Client: How does a minibinder grip a sheet where small hydrophobic patches lie among charged and polar side chains? My target is a DUF4377 domain-containing protein.

Target sequence: MKAFLPTICLMFLTLFSSQAQTAAAPATNPFPSISTLTGWASLNNQSQFDIAIRAVGFKFEVKEPSEGSTAYTYIRKVTVNEVNYTDRIVYRITNNNSASIISLVTASTDLVSLYTPQLSTFKNNNCKTEMSKDKNTTCACYESVNFAIDLCDERVKLTMGDGNKYFVSVAKK

Starting binder: MTEKQRKRRKKIVKKLFRQQYKKAVKGRTLDELSDKEFIELLKMFFKIYFKTMMADSEEEVEFLEELVQKL

Predicted complex (target, then binder):
């Protein structure tokens, strides 16, 4: 009779661990993690990126070819505390698939505070782009061996007055 | 945004992308850019796209268009 009890406990322990994990986590961070973004940046493949981004609730919005590269924009509508937000991811990839950049754009003031702790192992450096001289843009720029990441606040003119948008851009070196 | 506004914004983006591409390559071929230089060009392309195609007001686009004409 005692041999039956240990087997049942192992099965229930596995089930309880799964339930406890799902109860704890996902309602407080609406954005993909930095590790998710760096994983996507490593694909350099729009079809593989499309599968991955759709799996997390983004929908394709528009494809826009341009000089030597193509932008694929994905949209997600989220509601936080009864406020509706529209988040966008722009995936820009060169026509030969040699390089890509992923940018998440939101009006949510939480972007910087949620991503900054996740960047603690990256080297914070000076932003050295021609557009870093734009006085409406404030960026913290981060670098590792494999990735370049910009975390930015942009002052913008909205239809109903001045405001802010925020973006994170991730490129694999 | 109207279809007329979208066409105007696409024209501005194309002009600015061409200018930034030429500035980055500096008479070299694309293969001669370092990975760092190429990543910075892609960041600039996103920034231009963000300020133009994703602008919520036409005032932002008109300012950017004026800047381009002076360059």

Consultant: It has to cover those patches while leaving nearby polar groups a partner or access to water. The structures and effects on binding discussed here are a model's plausible guesses, and none is measured. Mutated residues always belong to the binder, and the partners they contact belong to the target. Each step is compared with the current lead, initially your starting binder.

Client: What does Lys23Arg + Lys51Ile do?

Consultant: Lys23, in helix 1, has no steady contact, while Lys51, in helix 2, forms salt bridges with target Asp134 and Glu154. The pair is predicted to be severely damaging. No reliable binding arrangement emerges, plausibly because isoleucine cannot pair with those acids.

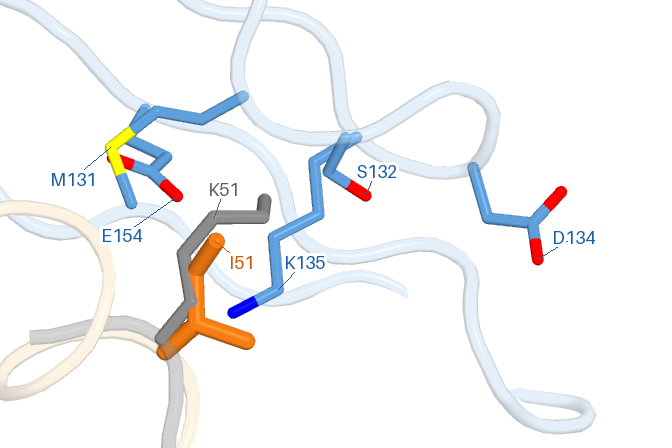
Lys51Ile near target Asp134 and Glu154, with the old side chain gray, the new one orange and target residues blue. These views use one predicted model apiece and draw its polar contacts as dashes; the text follows the consensus of the predictions, so the two can differ.

Client: And Arg18Lys + Asp35Lys + Tyr49Trp?

Consultant: Arg18, in helix 1, pairs with target Glu67. In helix 2, Asp35 grazes Lys173, while Tyr49 hydrogen-bonds to Glu64 and Thr73 and rests against Val90. The calculation favors this set, which becomes the current lead. The binder shifts: Lys18 still touches Glu67, Trp49 keeps only Val90, and Lys35 meets Ala99 and bonds to the Lys173 backbone. Binder Lys10 replaces Arg6 as the partner of Glu64. The new backbone bond may help, but no mutation can be credited alone.

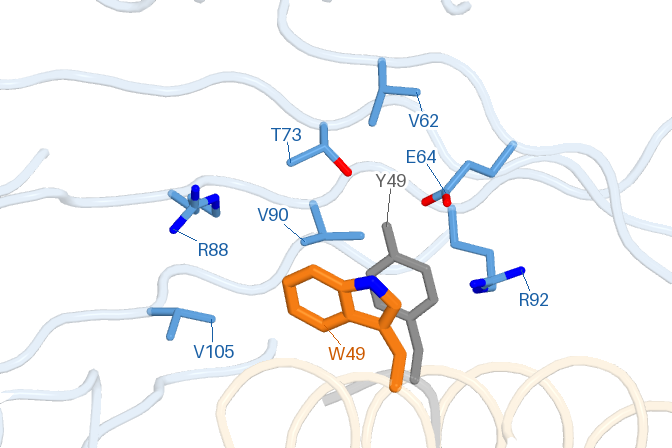
Tyr49Trp beside target Glu64, Thr73 and Val90.

Client: What about Phe17Leu + Phe46Gln + Leu67Gln?

Consultant: Phe17, in helix 1, lies against target Ser66 and Arg92. Phe46, in helix 2, covers Val90, Ser103, Val105 and Phe167, and Leu67, in helix 3, has no steady partner. This step is strongly disfavored by the calculation. The binder moves, Leu17 hardly reaches its neighbors, and Gln46 hydrogen-bonds to Arg92 and Ser103. Those bonds probably cannot repay the lost hydrophobic packing.

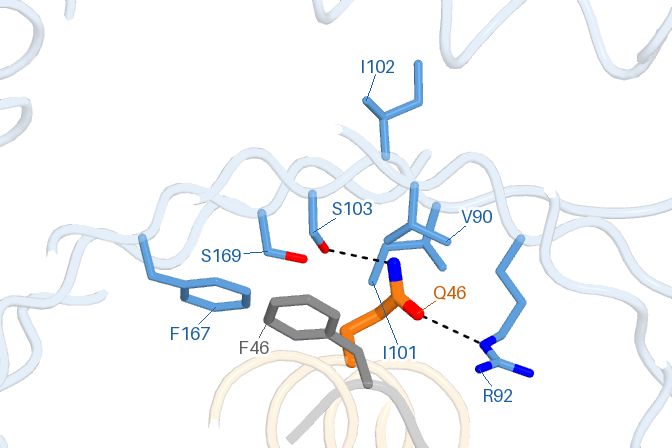
Phe46Gln among target Val90, Arg92, Ser103 and Phe167.

Client: How does Phe17Gln + Leu42Ala + Phe50Tyr fare?

Consultant: Phe17 touches target Ser66 and Arg92. In helix 2, Leu42 nestles among Arg92, Thr94, Ala99, Ser100 and Ile101, and Phe50 covers Val105, Glu154, Lys165 and Phe167. The combination is predicted to be damaging. Tyr50 keeps the same neighbors, so the likelier costs are Gln17 losing contact and Ala42 leaving its site underfilled.

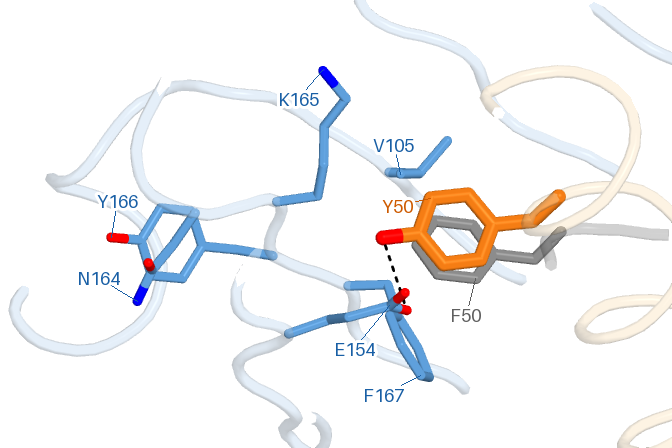
Phe50Tyr beside target Val105, Glu154, Lys165 and Phe167.

Client: What happens with Lys18Tyr + Phe63His?

Consultant: Lys18 touches target Glu67, and Phe63, in helix 3, makes no lasting contact. The pair is predicted to be tolerated, without displacing the current lead. Tyr18 also touches Glu67 and His63 stays unengaged, which may explain why little changes.

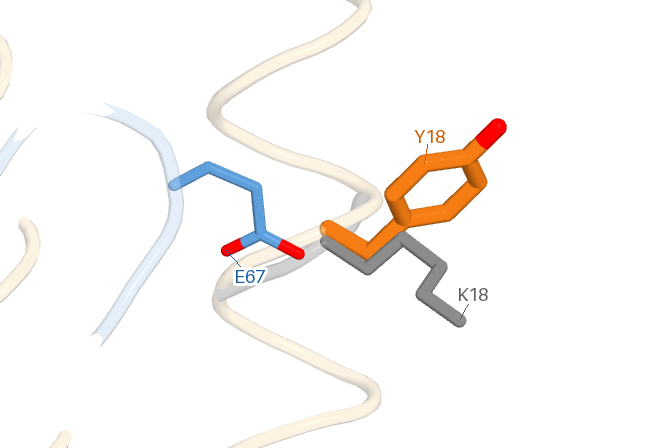
Lys18Tyr next to target Glu67.

Client: And Asp31Thr + Glu60Lys + Leu67Val?

Consultant: Loop residue Asp31 and Leu67 lack steady partners here, while Glu60, in helix 3, touches target Lys135 and Val156. The calculation is indifferent, so the current lead stays. Only Lys60 makes contact, with Val156, suggesting that charge matters little at this position.

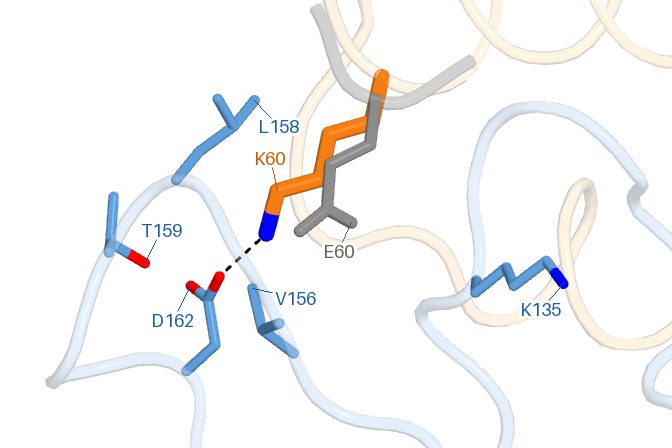
Glu60Lys near target Lys135 and Val156.

Client: What of Phe50Lys + Leu67Phe?

Consultant: Phe50 covers target Val105, Glu154, Lys165 and Phe167, and Leu67 remains unengaged. The calculation strongly disfavors this pair and cannot place the binder reliably. A charge over valine and phenylalanine is the likely problem, though Phe67 may contribute.

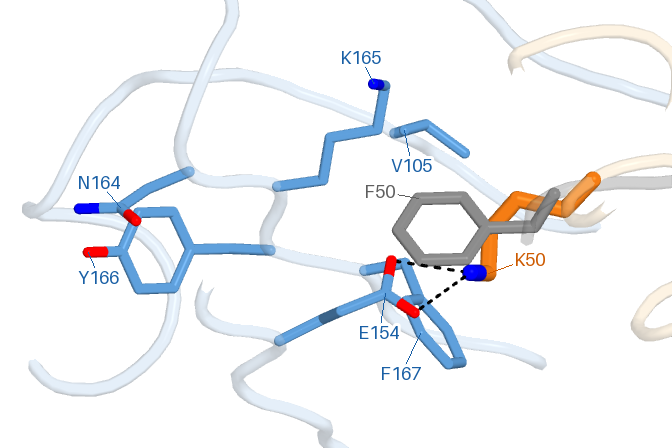
Phe50Lys beside target Val105, Glu154 and Phe167.

Client: How about Phe45Gln + Lys47Leu?

Consultant: Both sit in helix 2, where Phe45 leans on target Arg92 and Lys47 forms a salt bridge with Glu130. This step is predicted to be advantageous and becomes the current lead. Gln45 keeps Arg92 and adds hydrogen bonds to Ser69 and the Glu67 backbone, while Leu47 settles against Thr129, Met131 and Phe167. Each seems better matched to its surroundings, one polar and one largely hydrophobic, though their effects cannot be separated.

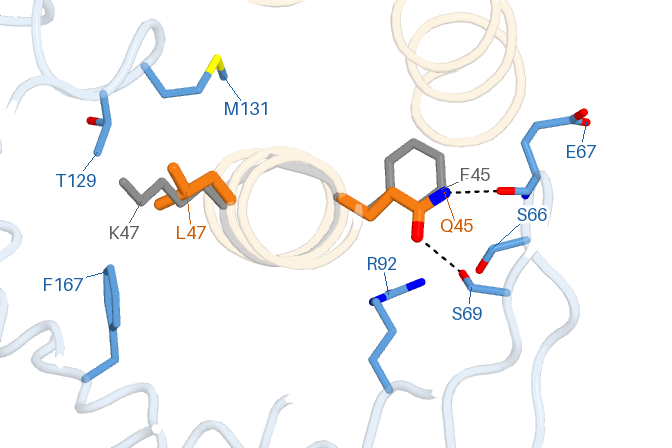
Phe45Gln + Lys47Leu with target Glu67, Ser69, Arg92, Met131 and Phe167.

Client: What does Asp31Leu + Phe38Ile do?

Consultant: Asp31 now hydrogen-bonds to target Asn96, and Phe38, in helix 2, touches Thr94, Asn96, Ser98 and Ala99. These mutations are predicted to be severely damaging. No dependable complex results. Leucine cannot keep that hydrogen bond, and branched isoleucine may fit poorly, so either could be responsible.

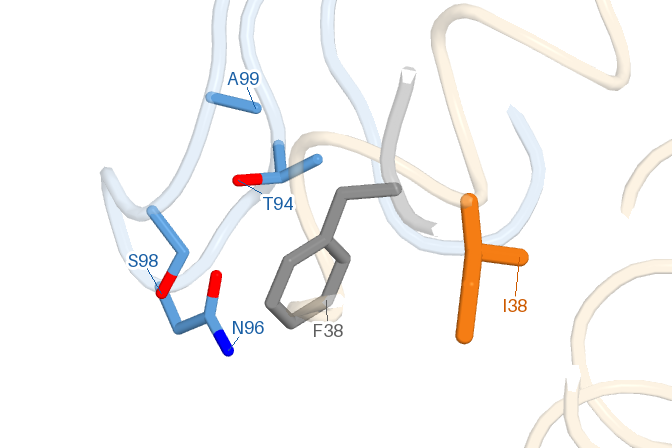
Phe38Ile, overlaid on the earlier design's pose, near target Thr94, Asn96, Ser98 and Ala99.

Client: And Leu42Gln + Phe50Tyr?

Consultant: Leu42 fills the site around target Ala99 and Ile101, and Phe50 the one around Val105 and Phe167. The pair is heavily disfavored by the calculation. Tyr50 keeps its neighbors and bonds to Glu154. Gln42 bonds to Arg92 but loses Thr94, Ala99 and Ser100. That lost packing is the likelier cause, although tyrosine is never tested alone.

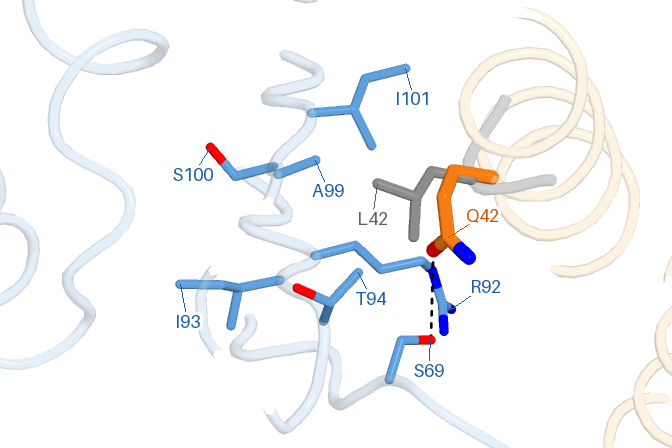
Leu42Gln among target Arg92, Thr94, Ala99 and Ile101.

Client: What about Leu42Phe + Phe46Pro?

Consultant: Leu42 occupies that same site, and Phe46 covers target Val90, Ser103, Val105 and Phe167. This change is predicted to be highly damaging. The binder shifts, leaving Phe42 with only Arg92 and Pro46 with Val90 and Ser103. The ring may be too bulky at position 42, and proline probably distorts the helix.

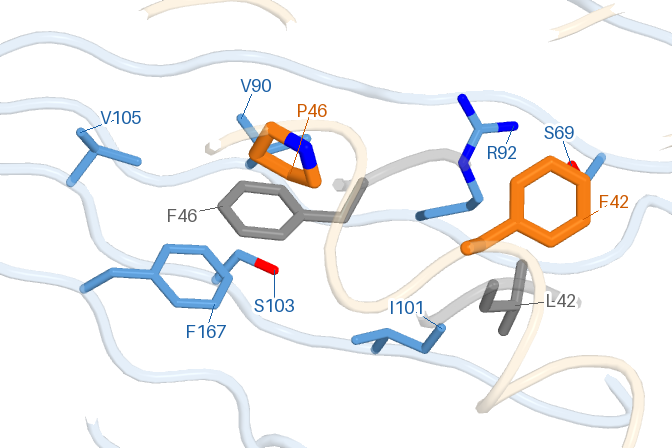
Leu42Phe + Phe46Pro near target Val90, Arg92, Ile101 and Phe167.

Client: How does Phe38Gln + Leu64Ile fare?

Consultant: Phe38 touches target Thr94, Asn96, Ser98 and Ala99, while Leu64, in helix 3, brushes Met131. Favored by the calculation, this variant becomes the current lead. Gln38 hydrogen-bonds to Thr94, Ile64 still only brushes Met131, and binder Leu30 gains contact with Thr94 and Asn95. An amide may suit this polar edge, though Ile64 could share the credit.

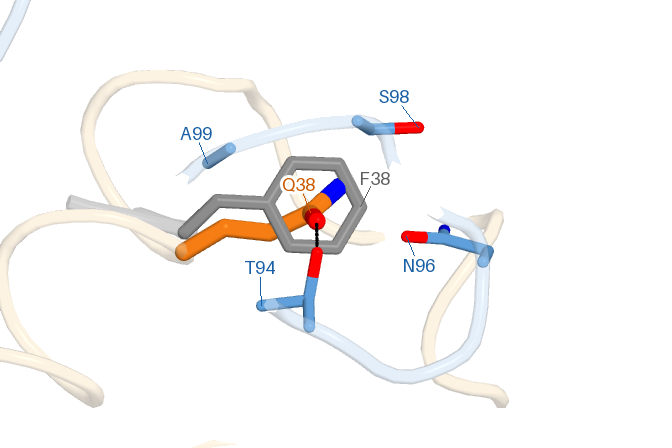
Phe38Gln beside target Thr94, Asn96, Ser98 and Ala99.

Client: What happens with Phe17Lys + Glu60Phe?

Consultant: Phe17 rests on target Ser66 and Arg92, and Glu60 now lies near the like-charged Glu154. The calculation strongly disfavors the step. Lys17 only grazes Glu67, Phe60 finds no partner, and binder Lys10 loses its salt bridge to Glu64. Lysine is probably a poor replacement for a ring lying against a positive arginine.

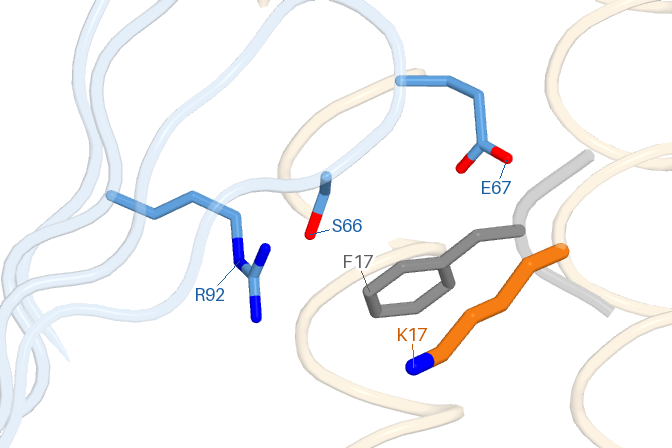
Phe17Lys near target Ser66, Glu67 and Arg92.

Client: And Phe17Met + Leu30Glu?

Consultant: Phe17 has those same partners, and loop residue Leu30 touches target Gly68, Thr94, Asn95 and Asn96. The pair is predicted to be tolerated but is not carried forward. Met17 keeps Arg92, perhaps standing in for the ring. Glu30 makes only glancing contacts, so that loop packing appears dispensable.

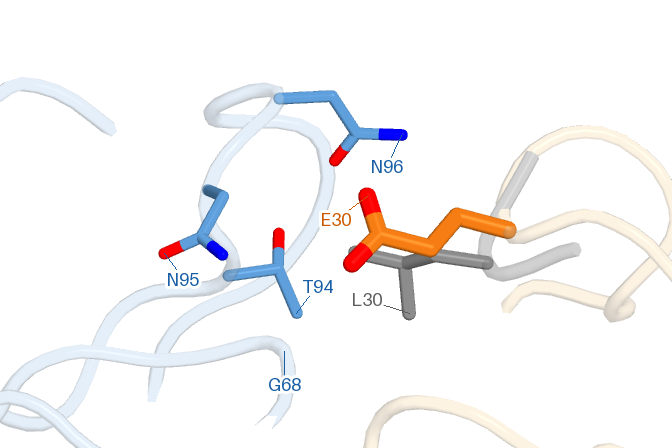
Leu30Glu beside target Gly68, Thr94, Asn95 and Asn96.

Client: What of Lys35Gly + Lys43Ile?

Consultant: Lys35 touches target Ala99 and bonds to the Lys173 backbone, while Lys43, also in helix 2, pairs with Asp150. The predicted effect is neutral, and the current lead stands. Gly35 loses contact, and Ile43 meets Ile101 and Thr129. New packing may offset the lost polar interactions.

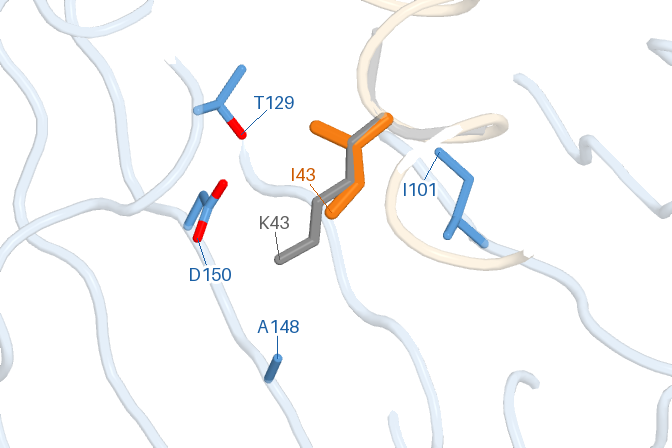
Lys43Ile among target Ile101, Thr129 and Asp150.

Client: How about Phe17Tyr + Leu47Phe + Asp56Tyr?

Consultant: Phe17 touches target Ser66 and Arg92, Leu47 contacts Thr129, Met131 and Phe167, and loop residue Asp56 skims the target loop around Leu158. Together they are predicted to be tolerated, leaving the current lead in place. Tyr17 hydrogen-bonds to Arg92, Phe47 keeps only Met131, and Tyr56 lies against Leu158, Gly163 and Lys165. Gains and losses plausibly cancel.

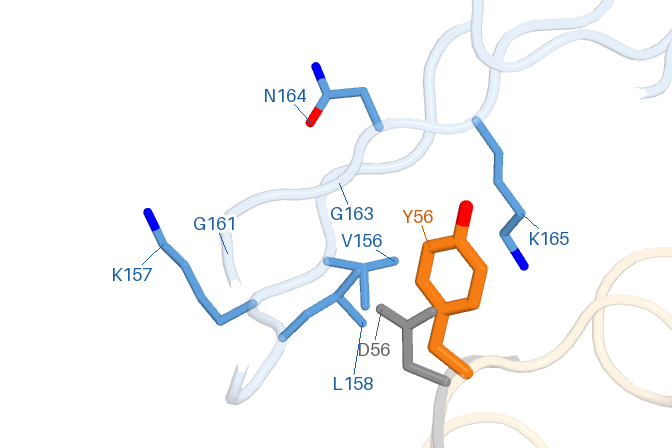
Asp56Tyr near target Leu158, Gly163 and Lys165.

Client: What does Gln38Tyr + Asp56Gln do?

Consultant: Gln38 bonds to target Thr94, and Asp56 skims the same loop. The calculation neither favors nor disfavors the pair, so it is not kept. Tyr38 touches Thr94, Ser98 and Ala99 and bonds to Asn96, while Gln56 meets Val156. One hydrogen bond may simply replace another.

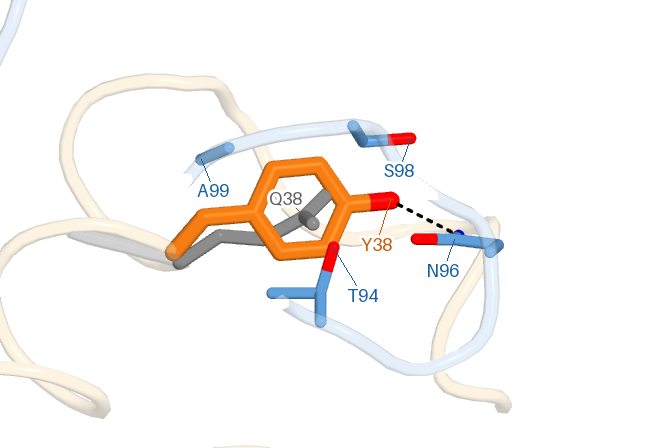
Gln38Tyr beside target Thr94, Asn96, Ser98 and Ala99.

Client: Which design ranks highest overall?

Consultant: The one carrying Arg18Lys + Asp35Lys + Phe38Gln + Phe45Gln + Lys47Leu + Tyr49Trp + Leu64Ile. The calculation strongly favors it over the start and predicts its interface with confidence.

Final binder: MTEKQRKRRKKIVKKLFKQQYKKAVKGRTLDELSKKEQIELLKMQFLIWFKTMMADSEEEVEFIEELVQKL

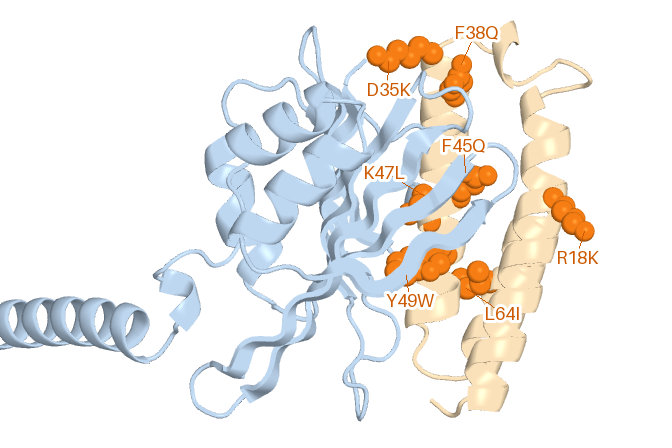
The whole final complex, with the target pale blue, the binder pale orange and side chains that differ from the start as orange spheres.

Client: So what does this target want from a binder?

Consultant: The predictions favor a hydrophobic face on helix 2: Leu42 against target Ala99 and Ile101, Phe46 and Phe50 over Val105 and Phe167, Leu47 by Met131, and Trp49 on Val90. Around it they favor polar partners, with Lys51 between target Asp134 and Glu154, Gln45 by Ser69, and glutamine or tyrosine at binder position 38 near Thr94. Binder position 17 seems to need a side chain that stays against target Arg92, as phenylalanine, tyrosine and methionine do. Binder positions 18, 30, 35, 43 and 56 look more permissive.

Because the mutations come in groups, these assignments are inferences. With that caution, the predictions argue against shrinking or enlarging binder Leu42, putting glutamine at 42 or 46 or lysine at 17 or 50, removing the charge at 51, or placing proline within helix 2. A new hydrogen bond appears useful at the rim, but a poor trade for packing at the center.